# Minibinder variants against N-formylglutamate amidohydrolase

The target was N-formylglutamate amidohydrolase from Gammaproteobacteria.

Target sequence: RLPDFNLGTNAGASCDPALAARLEAVCAAAEGYSHVLNGRFKGGHITRHYGQPEQHVHAVQLELAQCTYMDEQAPFAYRADLAEATRAVIRELLESLLAWGRERYA

Starting binder sequence: MLRLIIERDDEKKTLRIDMILPIDPDDPIPDDALDRFLDAIEDVMKKGTRKTITFSENDSSEN

Structure prediction before any mutation:
């Protein structure tokens, strides 16, 4: 069974470890959702190609299980009630990523 | 360039969100980045069309 949130950092190579830790903490605080860092999905081409933290480019992939926000059987209905909660976690992830990035400018 | 790539994969039963974050003081993170990313994610969640959101890098200041 897929975790609800899979964060991929090319096994730690695609971003600053502090960024990865911040994002994982968001997932860990999200009650009712499972998560993994670098499980089955480590980021693929995007994290390998763009993730060069020594050159100040960080890449992170999120693989979200569809069942967190939609039916996985026909007719594959969008579940707005489920999606509201899932998007709140996604919002926190993006807020943390962007905040981390902005802190680097200070 | 700050970039978000979103793809729904109904065969794998996943939504993939690739986040590419450059740290460049000459190309700061736009104030509207979060709202644009969230809108794009919601649209892909509902429609399943792949989306790429790219903010302009600040190279235009050279030309």
């Amino acid at each position: 069974r897929l975790p609800d949130f899979n964060l991929g950092t090319n096994a730690g190579a695609s971003c600053d470890p502090a960024l990865a830790a911040r994002l994982e903490a968001v997932c860990a605080a999200a009650e009712g959702y499972s998560h993994v860092l670098n499980g089955r999905f480590k980021g693929g081409h995007i994290t390998r190609h763009y993730g060069q933290p020594e050159q100040h480019v960080h890449a992170v992939q999120l693989e979200l299980a569809q069942c967190t926000y939609m039916d996985e059987q026909a007719p594959f209905a969008y579940r707005a009630d489920l999606a509201e909660a899932t998007r709140a976690v996604i919002r926190e992830l993006l807020e943390s990523l962007l905040a981390w990035g902005r802190e680097r400018y200070a | 360039m700050l970039r978000l790539i979103i793809e729904r994969d109904d065969e794998k039963k996943t939504l993939r969100i690739d986040m590419i974050l450059p740290i460049d003081p000459d190309d700061p993170i736009p104030d509207d980045a979060l709202d644009r990313f969230l809108d794009a994610i919601e649209d892909v969640m509902k429609k399943g069309t792949r989306k790429t959101i790219t903010f302009s890098e600040n190279d235009s200041s050279e030309n």

All structures and binding effects described here were predicted by computation, and none was measured.

## 1. Binder positions 10 and 45

Serine in place of Asp10 and leucine in place of Met45 were predicted to be tolerated, leaving the starting design as the current lead. Position 10 lost its hydrogen bond to target Gln66, apparently a dispensable one. On the binder's helix, leucine offered similar hydrophobic bulk to methionine and still lay against target Tyr69 and Arg87.

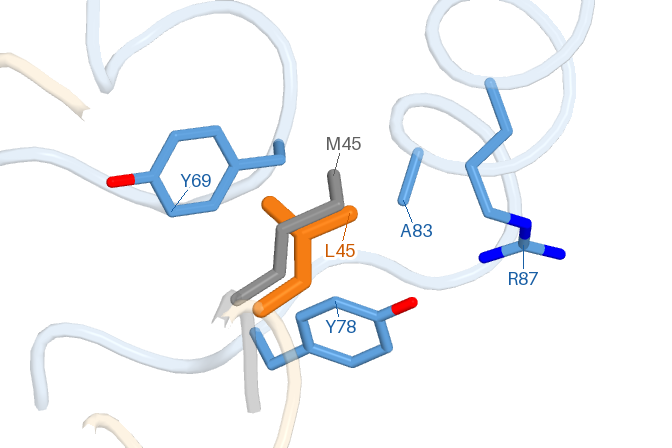
Leucine (orange) in place of Met45 (gray), with target Tyr69, Tyr78, Ala83 and Arg87 in blue. Here and below, any dashes link polar atoms that lie close in one sampled model; the discussion ignores those that don't recur across predictions.

## 2. Binder positions 12, 16 and 25

With threonine in place of Lys12, histidine in place of Arg16 and lysine in place of Pro25, the variant came out level in the prediction, and the lead stood. Loop positions 12 and 25 only grazed the target before and after. On the binder's second strand, histidine still met target Glu63 but no longer Gln61.

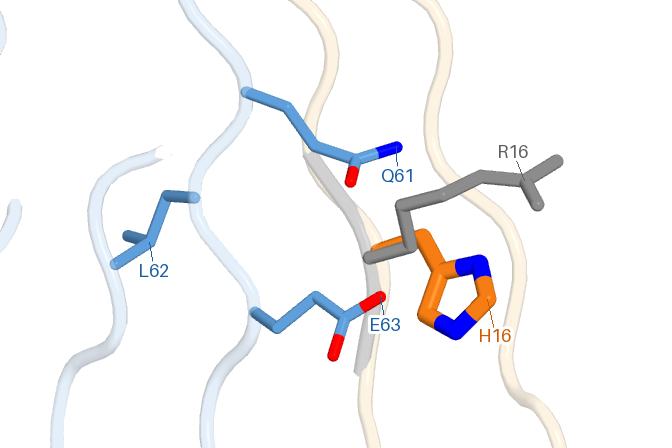
Histidine in place of Arg16, beside target Gln61, Leu62 and Glu63.

## 3. Binder positions 10, 13 and 16

Glutamate in place of Asp10, arginine in place of Lys13 and lysine in place of Arg16 left predicted binding about the same and were not kept. Position 10 lost its hydrogen bond to target Gln66 while Arg13 gained one, possibly an even trade. Arg13 also exchanged target Glu72 for Phe76, and Lys16 retained target Glu63 but not Gln61.

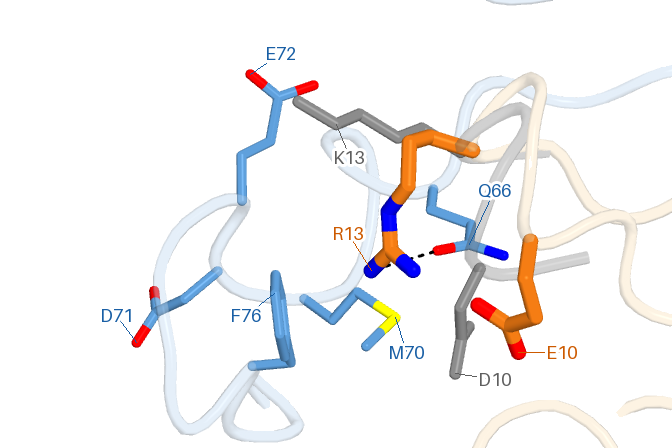
Arginine in place of Lys13 and glutamate in place of Asp10, with target Gln66, Glu72 and Phe76.

## 4. Binder positions 15, 24 and 28

Methionine in place of Leu15, alanine in place of Asp24 and threonine in place of Pro28 were predicted to be tolerated, without displacing the lead. Met15 kept the backbone hydrogen bond to target Leu64 and the contact with Tyr69, but lost side-chain packing against Leu64. Both loop positions let go of target Tyr105, suggesting that those contacts added little.

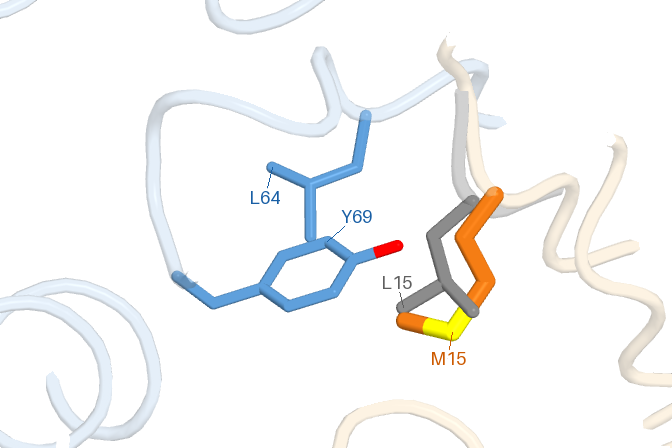
Methionine in place of Leu15, next to target Leu64 and Tyr69.

## 5. Binder positions 18 and 20

Leucine in place of Asp18 and glycine in place of Ile20 made a poorer predicted binder, which was set aside. Leu18 touched target Ile46 and Gln61 without aspartate's hydrogen bond, while Gly20 gave up isoleucine's contacts with target Ile46 and Tyr50. Glycine buries little surface and suits strands poorly, making it the likelier cause, though it was not tested alone.

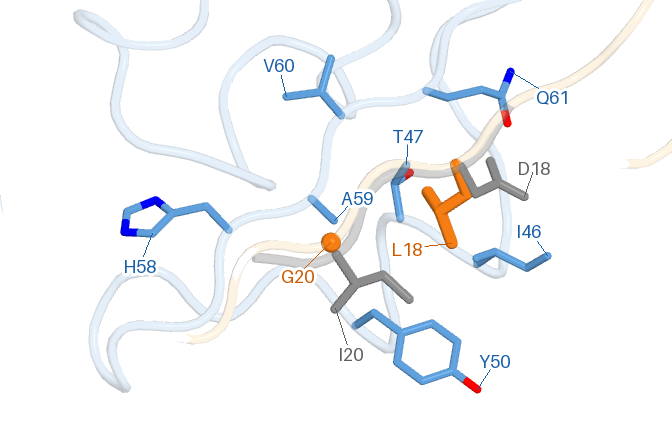
Leucine in place of Asp18 and glycine in place of Ile20, with target Ile46, Tyr50 and Gln61.

## 6. Binder positions 3 and 16

The prediction hardly moved with methionine in place of Arg3 and valine in place of Arg16, so neither was adopted. Met3 replaced a hydrogen bond to target Tyr50 with nonpolar contact. Val16 still reached target Gln61 and Glu63, suggesting that this position needed neither length nor positive charge.

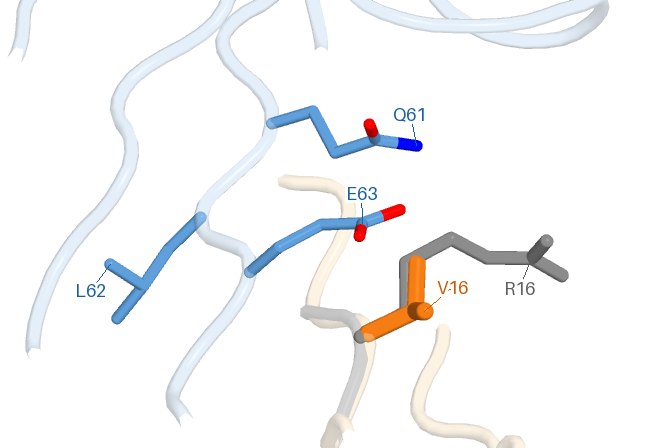
Valine in place of Arg16, beside target Gln61, Leu62 and Glu63.

## 7. Binder positions 29 and 46

Valine in place of Ile29 and glutamate in place of Lys46 gave a comparable predicted binder, and the lead was unchanged. The shorter Val29 lost target Gly101 but retained Leu98, Arg102 and Tyr105. Position 46 rested against target Tyr78 with either charge, so that contact probably did not depend on the sign.

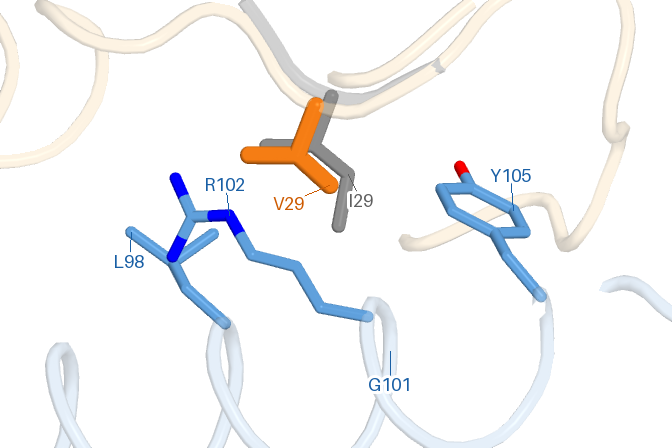
Valine in place of Ile29, with target Leu98, Gly101, Arg102 and Tyr105.

## 8. Binder positions 14, 25 and 31

Alanine in place of Thr14, lysine in place of Pro25 and glutamine in place of Asp31 were predicted to be tolerated but were not carried forward. Ala14 stayed against target Glu63, losing threonine's hydrogen bond to it, the contact with target Phe41 and a backbone hydrogen bond to target Gln66. A small side chain seemed sufficient here. Both loop positions remained peripheral.

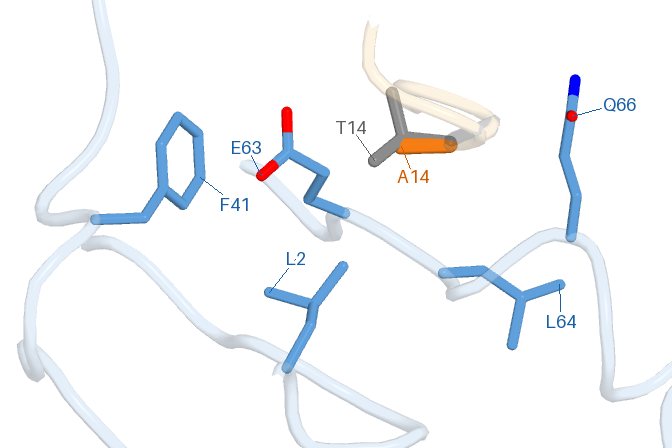
Alanine in place of Thr14, with target Phe41, Glu63 and Gln66.

## 9. Binder positions 16 and 17

A variant with aspartate in place of Arg16 and leucine in place of Ile17 roughly matched the current lead in the prediction and did not replace it. Asp16 put a negative charge near target Glu63, yet the expected repulsion brought no evident penalty. Leu17 preserved both backbone pairing and side-chain contact with target Leu62.

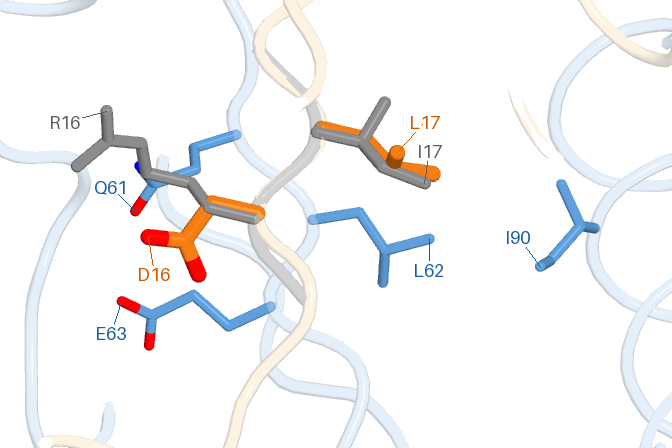
Leucine in place of Ile17 and aspartate in place of Arg16, with target Gln61, Leu62, Glu63 and Ile90.

## 10. Binder positions 18 and 37

Valine in place of Asp18 and serine in place of Phe37 came out ahead in the prediction, and this variant became the current lead. Val18 leaned on target Gln61 instead of hydrogen bonding to it, and binder Arg16 gained a salt bridge to target Glu63. Ser37 largely withdrew from target Leu94, which offered no obvious benefit. Valine's preference for strands may have helped, but neither substitution was isolated.

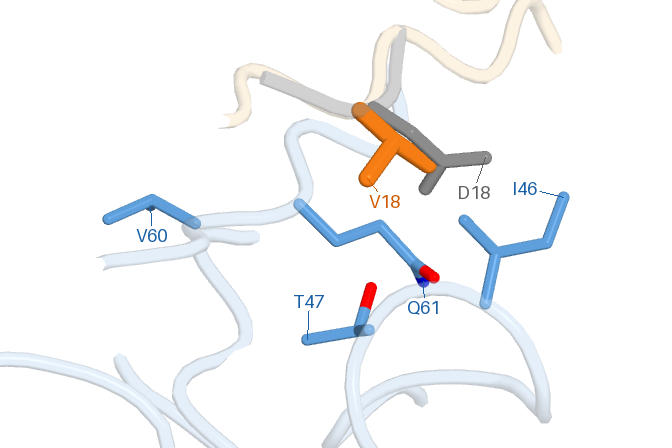
Valine in place of Asp18, with target Ile46, Thr47, Val60 and Gln61.

## 11. Binder positions 14 and 46

Phenylalanine in place of Thr14, paired with isoleucine in place of Lys46, was predicted to be damaging, and both were dropped. Phe14 touched target Leu2, Glu63, Leu64 and Ala65 but lost Phe41 and the Glu63 hydrogen bond. Alanine had been tolerated with those same losses, so the ring's bulk was a more plausible problem. Ile46 still met target Tyr78, though it could have contributed.

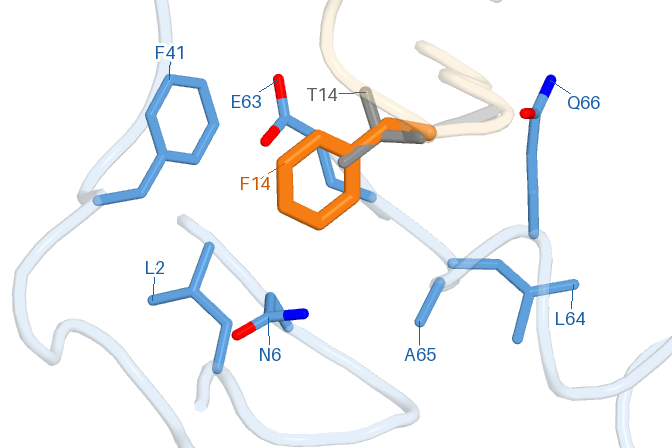
Phenylalanine in place of Thr14, among target Leu2, Phe41, Glu63, Leu64 and Ala65.

## 12. Binder positions 8 and 19

Isoleucine in place of Arg8 and tyrosine in place of Met19 came out behind in the prediction, leaving the lead intact. Ile8 lost target Met70. Tyr19 kept the backbone bond to target Val60 and contacts with Leu94 and Leu97, but its side chain left Val60. Flexible methionine may have fitted this hydrophobic patch better than a rigid ring with a polar tip, although the two effects were not separated.

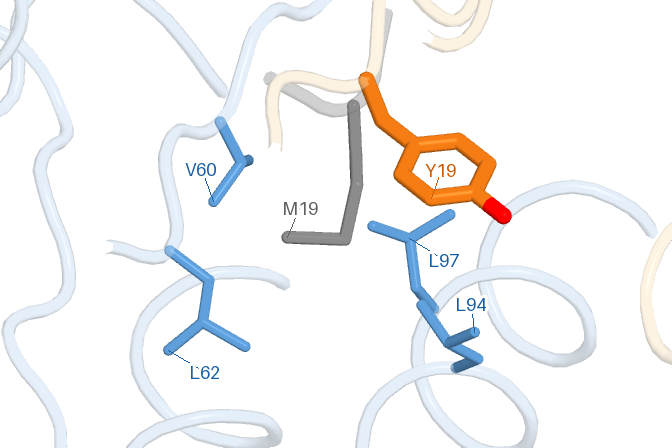
Tyrosine in place of Met19, with target Val60, Leu62, Leu94 and Leu97.

## 13. Binder positions 21, 41 and 42

Glutamate in place of Leu21, alanine in place of Ile41 and phenylalanine in place of Glu42 produced a poorer predicted binder and were discarded. Glu21 lost target Trp100 and set a charge against hydrophobic Leu97. Ala41 fell short of target Ile90, and Phe42 touched target Ala83 and Arg87 but could not form glutamate's salt bridge to the latter. Any of these could have mattered.

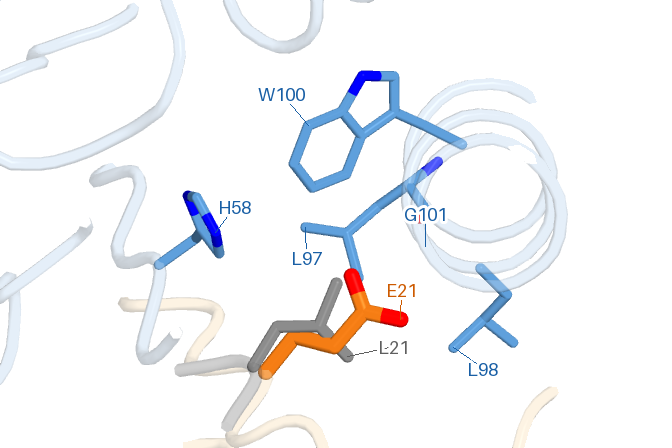
Glutamate in place of Leu21, with target His58, Leu97 and Trp100.

## 14. Binder positions 35 and 38

With alanine in place of Asp35 and methionine in place of Leu38, the variant fell behind in the prediction and was not kept. Ala35 lost a salt bridge to target Arg91. Met38 retained target Ile90, Arg91 and Leu94 and added Arg87. The missing charge pair was a plausible cause, but the longer side chain at 38 could also have been unfavorable.

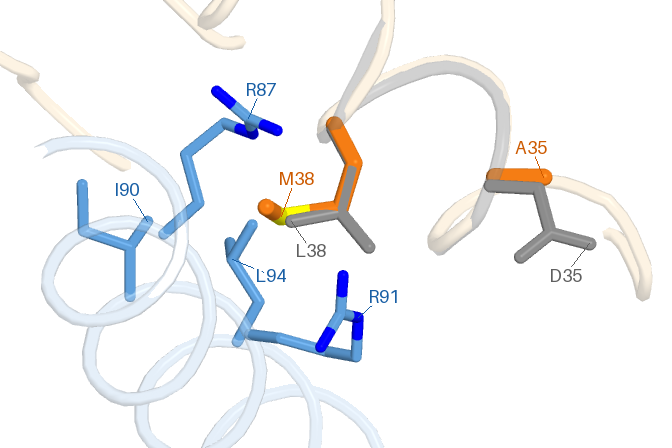
Methionine in place of Leu38 and alanine in place of Asp35, with target Arg87, Ile90, Arg91 and Leu94.

## 15. Binder positions 10, 29 and 38

Glutamate in place of Asp10, valine in place of Ile29 and valine in place of Leu38 were together predicted to be advantageous, and all entered the current lead. Glu10 lost the hydrogen bond to target Gln66, Val29 kept only target Leu98, and Val38 only target Arg91. These thinner contacts did not explain the gain, although binder Lys12 newly reached target Phe41. The first two substitutions had appeared in neutral variants, which hinted at Val38 without isolating it.

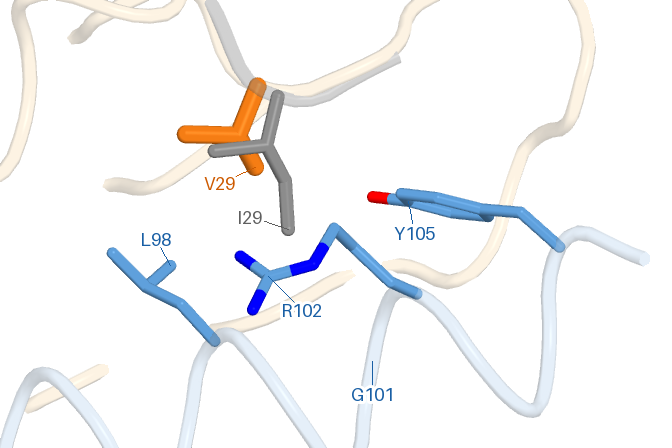
Valine in place of Ile29, shown with target Leu98, Gly101, Arg102 and Tyr105.

## 16. Binder positions 34 and 59

Valine in place of Leu34 and glycine in place of Asp59 gave a better predicted binder, and both were kept. Val34 met target Arg91, Leu94 and Glu95 just as leucine had, and position 59 had no lasting contact before or after. Binder Leu2 regained target Leu98, but contacts at the substituted positions left the improvement unexplained.

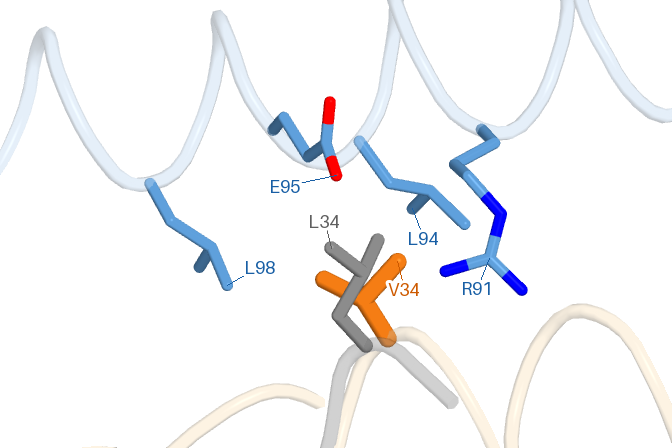
Valine in place of Leu34, with target Arg91, Leu94, Glu95 and Leu98.

## Final design and target preferences

Variant 16 was the best overall and came out far ahead of the start, with a confidently predicted interface. It carried glutamate at position 10, serine at 37, glycine at 59 and valine at 18, 29, 34 and 38.

Final binder sequence: MLRLIIERDEEKKTLRIVMILPIDPDDPVPDDAVDRSVDAIEDVMKKGTRKTITFSENGSSEN

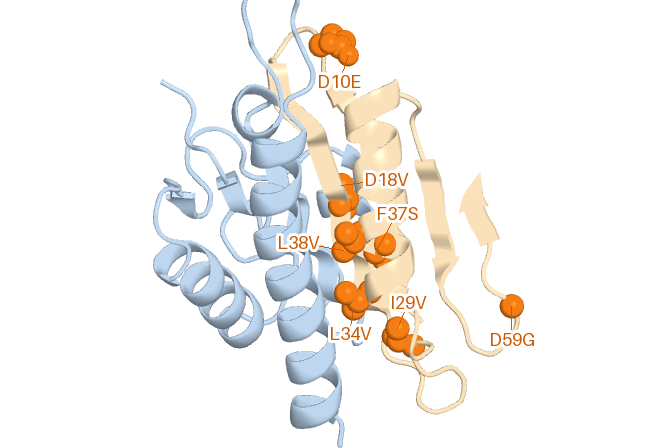
The final complex, with the target pale blue, the binder pale orange and side chains that differ from the start as orange spheres.

The predictions favored a binder strand paired along the target's own, with backbone hydrogen bonds from binder positions 13, 15, 17, 19, 21 and 23 to target Gln66, Leu64, Leu62, Val60, His58 and His56. The preferred designs had a small residue at binder position 14 and hydrophobic residues at 15 and 17 through 21, including valine at 18 and methionine at 19. Position 16 accepted varied chemistry.

On the binder's helix, the favored pattern was compact valines at 34 and 38, isoleucine at 41 against target Ile90, and a hydrophobic residue at 45 against target Tyr69. Acidic residues at 35 and 42 paired with target Arg91 and Arg87.

The predictions disfavored variants with aromatic rings at binder position 14 or 19, glycine at 20, a charge at 21, alanine at 41, or no acid at 35 or 42. Each of these came with other substitutions, so their individual effects remained inferences.